# Fitting an antibody Fv to a chagasin-domain protein

The binder covered a patch of strands and adjoining loops on the proteinase inhibitor I42 chagasin domain-containing protein from Actinomycetes. Its heavy chain lay along a glutamate-rich strand, while its light chain met a nearby arginine and alanine. All structures and binding effects described here were computed, not measured.

Target: MADYVIEHAAAEVELETKPGETVLVVLEENATTGFRWAVAVAEGPVETVSSEYSPSAPGRPGAGGSREICLRTTRSGAAHVRLELARSWSGEIVDTMQITLRVS

Starting Fv: VH: QVQLQQSGADLVRPGASVKLSCTASGFTFYNAFMHWVKQRPEQGLEWIGRIIPRQGSTKYAPKFQDKATLTADTSSNTAYLQLSSLTSEDTAVYYCGRSLDLKSWGQGTTLTVSS VL: DIVMTQSQKLMSTSVGDRVSITCKASQIDGNFVAWYQQKPGQSPKPLIYLASSRHTGVPDRFTGSGSGTDFTLTINNVQSDDLADYFCLQYFTDPYTFGAGTKLELK

Computed backbone of the complex, before any changes:
């Protein structure tokens, strides 16, 4: 279980964490569109632990799934993470999310 | 468009308590750091503390630990600063601010403590 | 507590000049410094964060710099609209602390 769970309902989220704590970011993603959430910028004492996709429930073909990106804070300071929903072959970005972490 | 709308000026007696408000729009209040800052002409700007609505946590500057209480109401997107046992030293302009680096500020609330 | 020292309380300048306002932190590890402009009767206006990053809408003539404990706000091509008080803030550690301010005025 992650220490914090963030859903993509807002463009910006700020959290205070302790070193070593994890943040799970839950994002809507439809694999059939070719757009994928990825960490575009990660500055400061933060690392990406995992990125996992969960398709929609059986019986709903074409419905969107979810992307779960797990971040871990490493040491005291401030961290800035920008996530982008982009299509790799075009470079088109259609959504972003900013996460600010104060690690203390 | 981010806005922090603060409550109007207040005149109160020494020994009383007051509760100042800061209502947020244009961003997700639940997800933001909310700060309070005191300003007096000869003492400059002093950070009172912050509240993080998502986490329900507060942090105070030591000199305000026994003076100030920060609360937040996520249903109304409003942060509150309560000041207790008021004295003339509490006469000041009070600002709310948002984000780690105080990148948005309210218009300020003038508090006058007078007998 | 970190003390933020703005050694110049008042600076006189002319339109078109270049002005540098300094702020020294008693202790800081990193560039967690912000700069604000304040005019009489108004709330502070954010200019710079992370020592050198401009907020959206802030003119390019405002630049921030710094290394170690010494931080500088530089105003190039000063305009009459730039006459104000300027404050630094450290947000490296709690409590947040502000400089005492530098007032910029025309000669």
């Amino acid at each position: 279980m992650a220490d914090y769970v963030i859903e993509h309902a807002a463009a910006e989220v700020e959290l205070e964490t302790k070193p070593g704590e994890t943040v799970l970011v839950v994002l809507e993603e439809n694999a059939t569109t070719g757009f994928r959430w990825a960490v575009a910028v990660a500055e400061g004492p933060v690392e990406t632990v995992s990125s996992e996709y969960s398709p929609s429930a059986p019986g709903r073909p074409g419905a969107g799934g979810s992307r779960e990106i797990c971040l871990r804070t490493t040491r005291s300071g401030a961290a800035h993470v920008r996530l982008e929903l982009a299509r790799s072959w075009s470079g088109e970005i259609v959504d972003t999310m900013q996460i600010t972490l104060r690690v203390s | 468009q981010v806005q922090l709308q603060q409550s109007g000026a207040d005149l109160v007696r020494p020994g009383a308590s007051v509760k100042l408000s800061c209502t947020a729009s244009g961003f997700t209040f639940y997800n933001a750091f909310m700060h309070w800052v005191k300003q007096r002409p000869e003492q400059g700007l002093e950070w009172i503390g912050r509240i993080i609505p998502r986490q329900g946590s507060t942090k105070y500057a030591p000199k305000f630990q026994d003076k100030a209480t920060l609360t937040a109401d996520t249903s109304s997107n409003t942060a509150y600063l309560q000041l207790s046992s008021l004295t003339s030293e509490d006469t000041a302009v009070y600002y709310c601010g948002r984000s780690l680096d105080l990148k948005s500020w309210g218009q300020g609330t003038t508090l006058t403590v007078s007998s | 507590d970190i003390v933020m020292t703005q050694s110049q309380k008042l600076m006189s300048t002319s339109v078109g000049d270049r002005v540098s306002i300094t702020c020294k932190a008693s202790q800081i590890d990193g560039n967690f410094v912000a700069w604000y402009q304040q005019k009489p009767g108004q709330s502070p206006k954010p200019l710079i964060y992370l020592a050198s990053s401009r907020h959206t809408g802030v003119p390019d003539r405002f630049t921030g710099s710094g290394s170690g404990t010494d931080f500088t706000l530089t105003i190039n091509n000063v305009q009459s609209d730039d006459l104000a008080d300027y404050f630094c803030l450290q947000y490296f550690t709690d409590p947040y602390t502000f400089g005492a301010g530098t007032k910029l005025e025309l000669k």

H: and L: mark the binder's heavy and light chains, each numbered sequentially. Unprefixed residues belong to the target.

## Trial 1

H:R50K + H:I52V + H:S99E altered a salt bridge to E16, packing against E16 and a slight contact with E14, respectively. According to the prediction, the variant bound far worse than the starting design. No reliable pose emerged, though a glutamate near E14 may have been repelled.

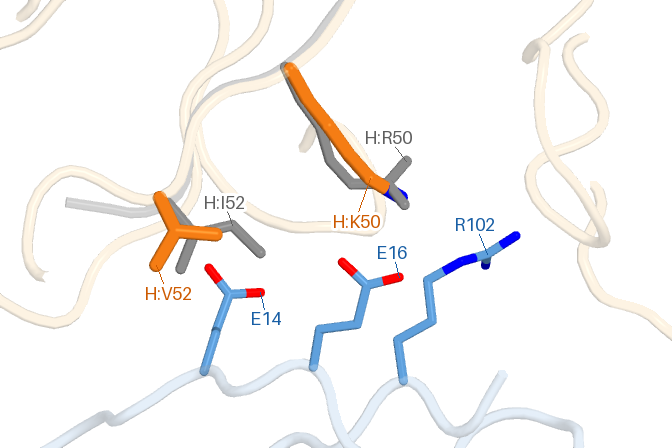
H:R50K + H:I52V overlaid on the earlier pose near E14, E16 and R102, with old side chains gray, new ones orange and target residues blue. Only one of the repeated predictions is pictured each time, with dashes for its possible hydrogen bonds; a bond that most other predictions lack is treated as absent in the text.

## Trial 2

H:F33Y + H:S99D + L:D94E changed the ring lying against E14, L15, E16 and R102, the serine beside E14, and a salt bridge to R102. Together they produced a large predicted loss. The complex was too uncertain to interpret, but H:99 had again become acidic.

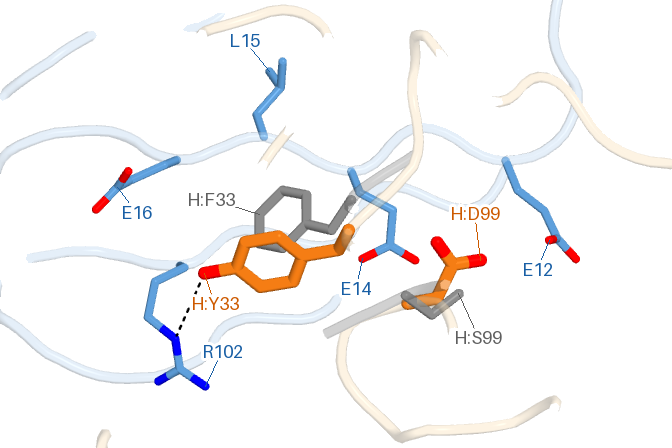
H:F33Y + H:S99D near E12, E14, L15, E16 and R102.

## Trial 3

H:I52K + H:R54L + H:S99A + L:F32M replaced residues touching E16, L15, E14 and A78, respectively. The computed effect was strongly detrimental. Without a dependable structure, no single cause could be identified.

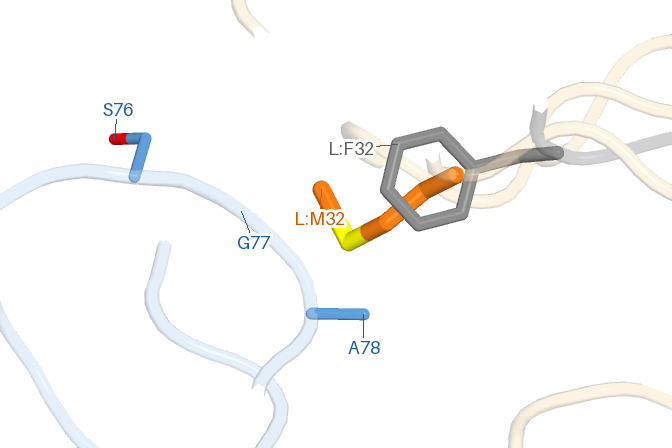
L:F32M beside S76, G77 and A78.

## Trial 4

H:L100G + L:D94Q exchanged a leucine resting on T100 and R102 and the aspartate paired with R102. Predicted affinity went down sharply. The pose was unresolved, plausibly because R102 lost both packing and a countercharge.

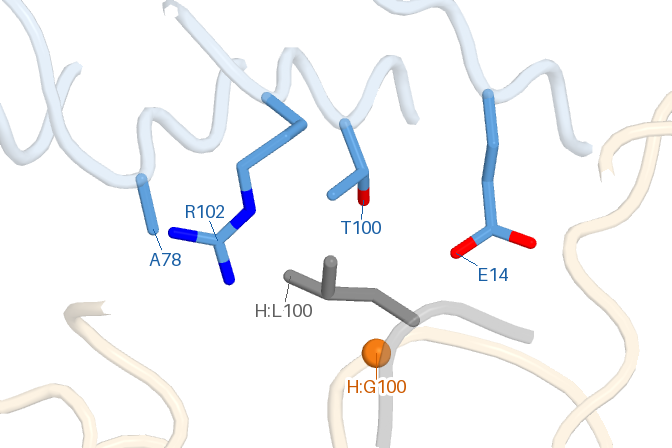
H:L100G near E14, A78, T100 and R102.

## Trial 5

H:F33I + L:L50R + L:Y96R changed the ring over the acidic strand and two residues grazing H80 and R102. This greatly weakened modelled affinity. No trustworthy pose remained, though arginine near R102 could have been repulsive.

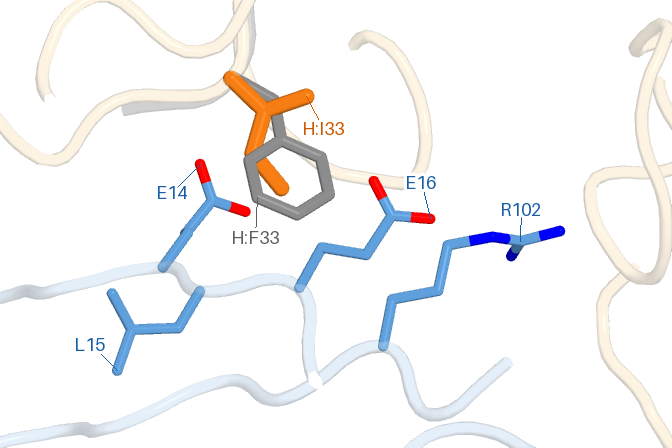
H:F33I overlaid on the earlier pose near E14, L15, E16 and R102.

## Trial 6

H:F33R + H:R50W + H:R54E + L:T93G replaced that same ring, the salt-bridge partner of E16, a contact with L15 and a faint one with R102. The binder ended up binding far worse in the prediction. Its placement was uncertain, perhaps because several contacts along one strand changed together.

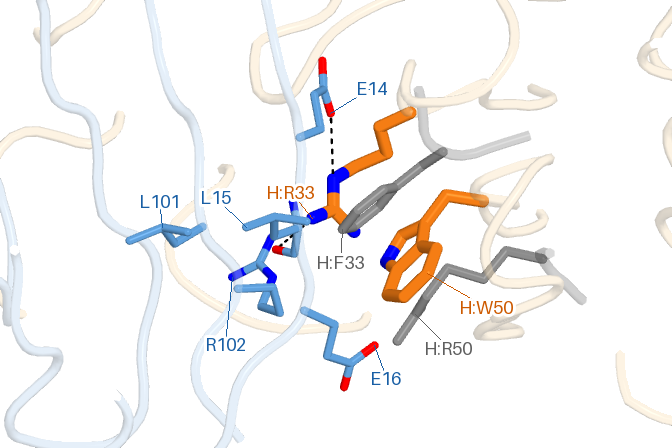
H:F33R + H:R50W near E14, L15, E16 and R102.

## Trial 7

Next came H:S99G + H:L100F + L:N31K + L:D94E. The serine grazed E14, the leucine touched T100 and R102, the asparagine had no stable contact, and the aspartate paired with R102. The variant was predicted to bind better and became the best design so far.

H:F100 kept the backbone hydrogen bond to E14 and extended its packing to E14, A78 and L101. L:K31 reached E43, L:E94 added packing to its R102 salt bridge, and H:S57 hydrogen-bonded to E16. Broader coverage with complementary charges probably helped, although no substitution was isolated.

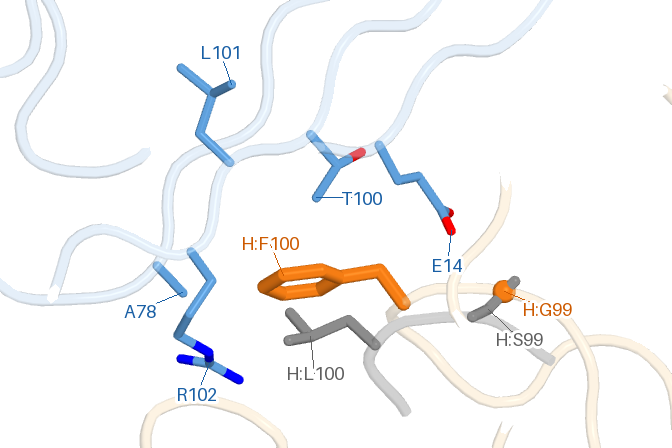
H:L100F + H:S99G near E14, A78, T100, L101 and R102.

## Trial 8

L:F92M + L:E94H changed two partners of R102, one bonding through its backbone and one through charge. Introduced into the best design so far, they produced a predicted loss. The backbone bond survived, but histidine touched R102 without a salt bridge, suggesting that the negative charge mattered.

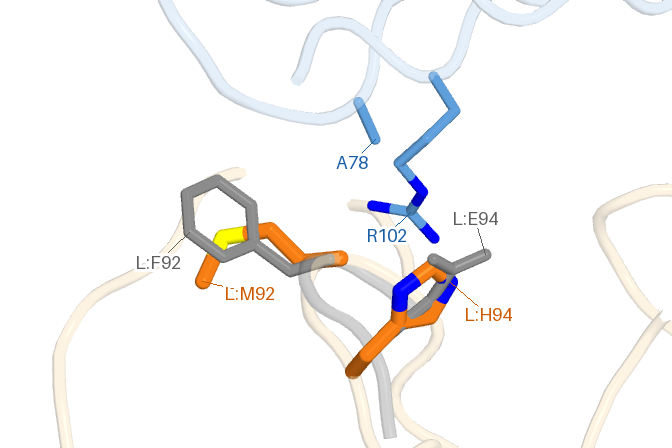
L:F92M + L:E94H beside A78 and R102.

## Trial 9

H:A32Y + H:R54K + L:T93E replaced an alanine grazing E14, an arginine against L15 and a threonine grazing R102. The predicted effect was favorable, and all three were carried forward.

H:Y32 packed against E12 and E14 and hydrogen-bonded to E12, while the other two positions kept their contacts. Elsewhere, L:F92 gained a backbone bond with A78, and H:R98 lost its E12 salt bridge. Tyrosine seemed the likeliest contributor, since it can reach a carboxylate that alanine cannot.

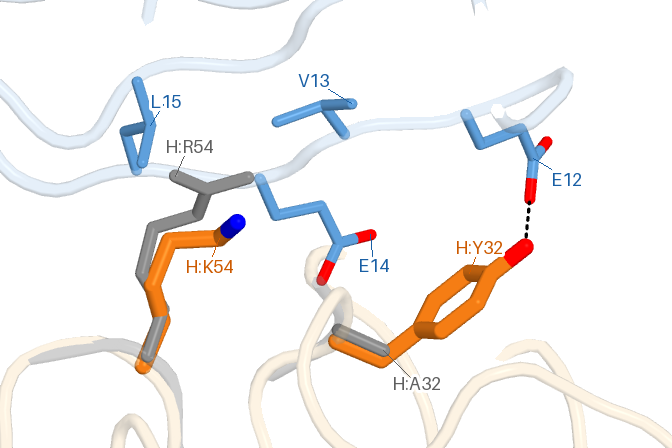
H:A32Y + H:R54K along E12, V13, E14 and L15.

## Trial 10

L:F32Q + L:Y49F + L:F92Y + L:Y96R changed four aromatics. L:F32 covered E43, G44 and A78 through H80, L:Y49 had no lasting contact, L:F92 met G77, A78 and R102, and L:Y96 hydrogen-bonded to R102. Computed affinity went down.

Glutamine bonded to H80 but covered less surface, and L:Y92 lost G77 and A78. L:R96 put positive charge beside R102, whose salt bridge with L:E94 disappeared. Reduced packing and repulsion may both have contributed.

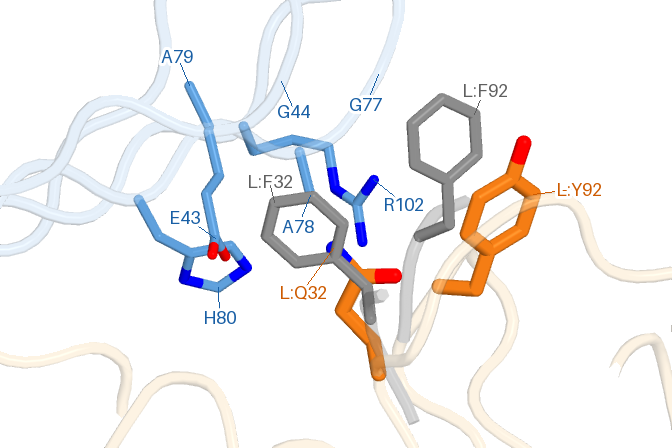
L:F32Q + L:F92Y near E43, G77, A78, H80 and R102.

## Trial 11

H:G99F + H:F100V + L:F32T altered the glycine beside E14 and two broadly packed rings that both touched A78. The combination severely weakened predicted affinity. No credible pose was found, but crowding at H:99 and lost aromatic surface were possible causes.

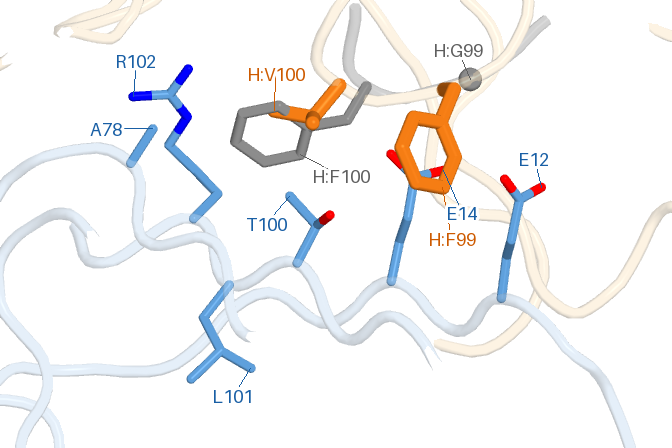
H:F100V + H:G99F near E14, A78, T100, L101 and R102.

## Trial 12

H:Q55M + L:Y49N + L:L50Y replaced a glutamine bonded to the E16 backbone, a tyrosine without stable contacts and a leucine against H80. The modelled binder ended up binding worse. L:Y50 hydrogen-bonded to E43, but this apparently did not offset the lost E16 bond and reduced packing at G44 and A78.

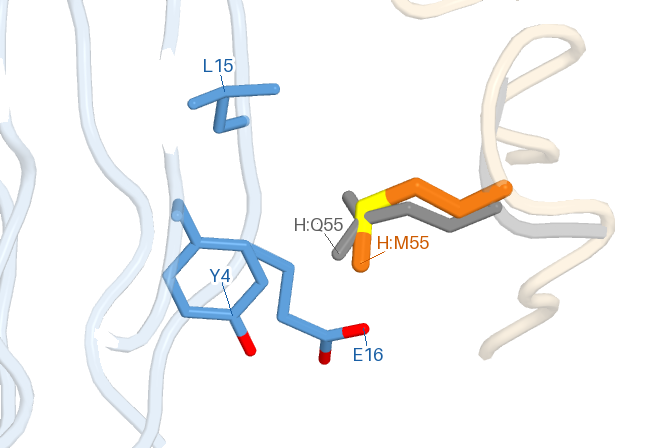
H:Q55M beside Y4, L15 and E16.

## Trial 13

H:F29L + H:I52L changed a phenylalanine with no persistent target contact and an isoleucine against E16. According to the prediction, the variant bound better, and both substitutions were kept.

H:L52 now rested on L15, and H:K54 gained a hydrogen bond to the E14 backbone. Leucine's different branching may have allowed a better hydrophobic match, though an indirect contribution from H:F29L could not be excluded.

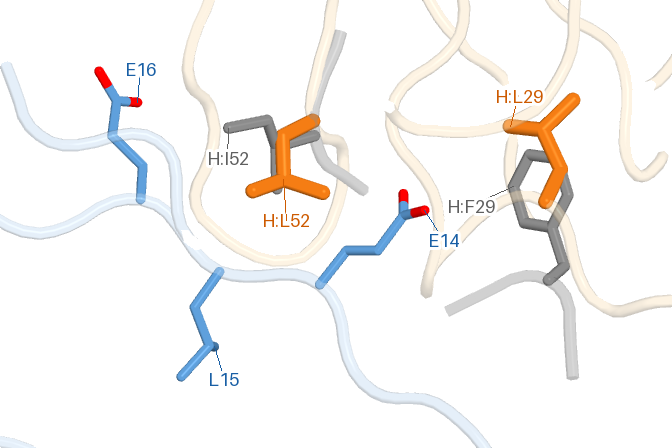
H:I52L + H:F29L with E14, L15 and E16.

## Trial 14

H:R50K + H:K54E + H:G99Y + H:K103E involved the E16 salt bridge, the new E14 backbone bond, the glycine near E14 and a salt bridge to E12. They produced a large loss in computed binding. The pose was unreliable, but two lysine-to-glutamate swaps facing an acidic strand probably caused repulsion.

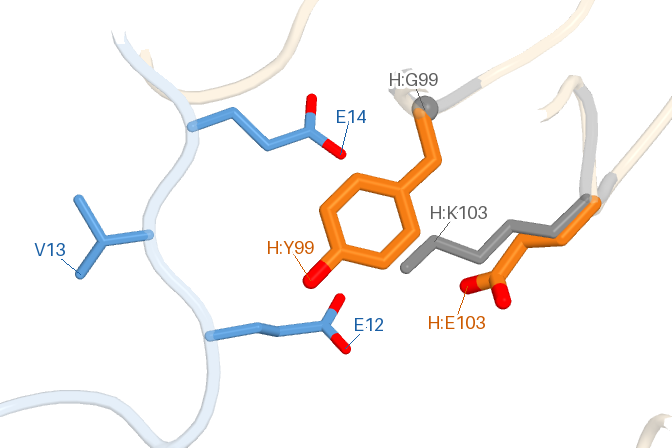
H:G99Y + H:K103E overlaid on the earlier pose near E12, V13 and E14.

## Trial 15

H:F100L + L:F92E replaced the ring spanning E14, A78 and T100 through R102, and the ring against G77 and A78. The predicted effect was neutral, so neither was kept. Packing shrank, but the backbone bonds persisted and a new salt bridge between L:D29 and R75 may have compensated.

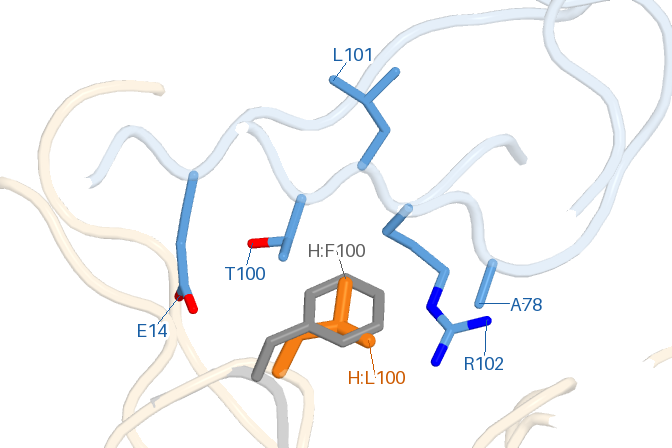
H:F100L near E14, A78, T100, L101 and R102.

## Trial 16

H:Y30R + H:F100L + L:F92D + L:Y96L changed those same rings, plus H:Y30, which lacked stable contacts, and L:Y96, which bonded to R102. Predicted affinity held about steady, and the best design so far stood. The L:Y96 bond was lost, but intact backbone bonds and the L:D29 bridge to R75 perhaps cushioned the change.

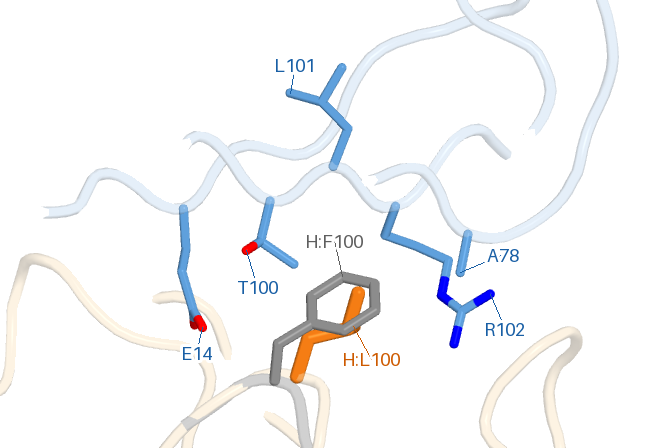
H:F100L with E14, A78, T100, L101 and R102.

## Trial 17

H:K54Y + H:Q55I + L:F32I + L:F92D replaced two residues bonded to the backbone at E14 and E16, and both light-chain rings on A78. This markedly weakened expected affinity.

Tyrosine preserved the E14 bond, but both isoleucines only skimmed the target, and L:D92 lost the A78 backbone bond. Since L:F92D had been tolerated in trial 16, the isoleucines were the stronger suspects.

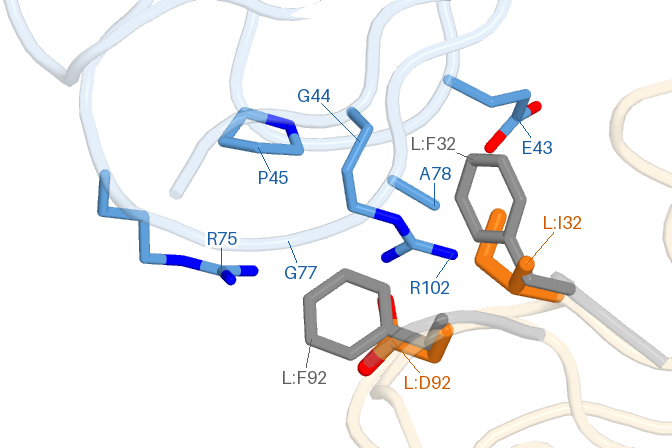
L:F92D + L:F32I near E43, G44, G77, A78 and R102.

## Trial 18

H:F100L + H:K103N + L:L50A changed the ring over T100 through R102, a salt bridge to E12 and a contact with H80. The binder ended up with about the same predicted binding, and nothing was carried forward. H:N103 and L:A50 made no lasting contacts, and L:K31 released E43. Once more, L:D29 paired with R75, possibly offsetting the losses.

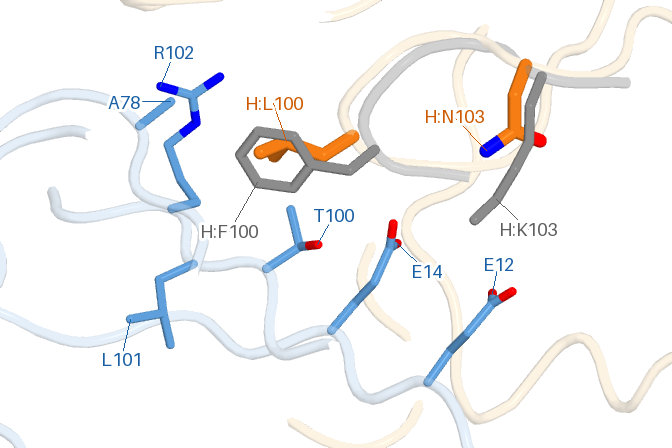
H:F100L + H:K103N near E12, E14, T100 and R102.

## What this target wants from a binder

The best design overall came from trial 13 and was predicted to bind far better than the start, with a confidently modelled interface. It carried H:F29L + H:A32Y + H:I52L + H:R54K + H:S99G + H:L100F + L:N31K + L:T93E + L:D94E.

Final Fv: VH: QVQLQQSGADLVRPGASVKLSCTASGFTLYNYFMHWVKQRPEQGLEWIGRILPKQGSTKYAPKFQDKATLTADTSSNTAYLQLSSLTSEDTAVYYCGRGFDLKSWGQGTTLTVSS VL: DIVMTQSQKLMSTSVGDRVSITCKASQIDGKFVAWYQQKPGQSPKPLIYLASSRHTGVPDRFTGSGSGTDFTLTINNVQSDDLADYFCLQYFEEPYTFGAGTKLELK

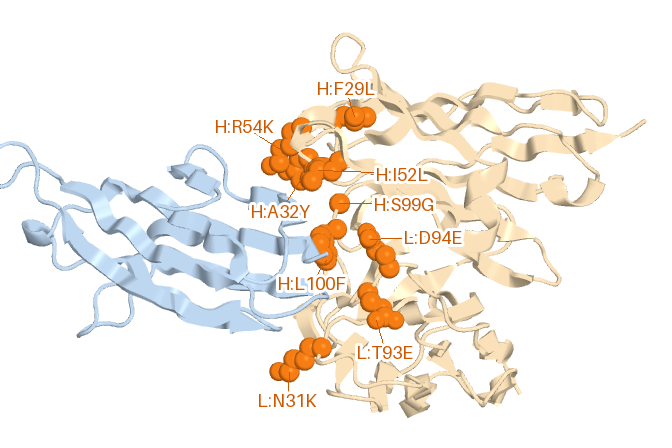
The final complex, with the target pale blue, the binder pale orange and side chains that differ from the start as orange spheres.

Along the acidic strand, the predictions favored positive charges and hydrogen-bond donors. In the final model, H:Y32, H:R98 and H:K103 met E12, H:K54 bonded to the E14 backbone, and H:R50, H:Q55 and H:S57 met E16. H:F33 and H:L52 covered the hydrophobic L15.

Across the rest of the site, they favored an acid at L:94 facing R102, a broad ring at L:32, and backbone hydrogen bonds from L:91, L:92 and H:100. Phenylalanine or leucine suited H:100, while L:92 tolerated acidic side chains.

They disfavored anything larger than the original serine at H:99, where even alanine appeared in a poor variant, as well as glycine or valine at H:100, arginine at L:96, new acids facing the glutamate strand, and replacement of H:F33, H:R50 or L:F32. Every trial combined substitutions, so these preferences remain inferences.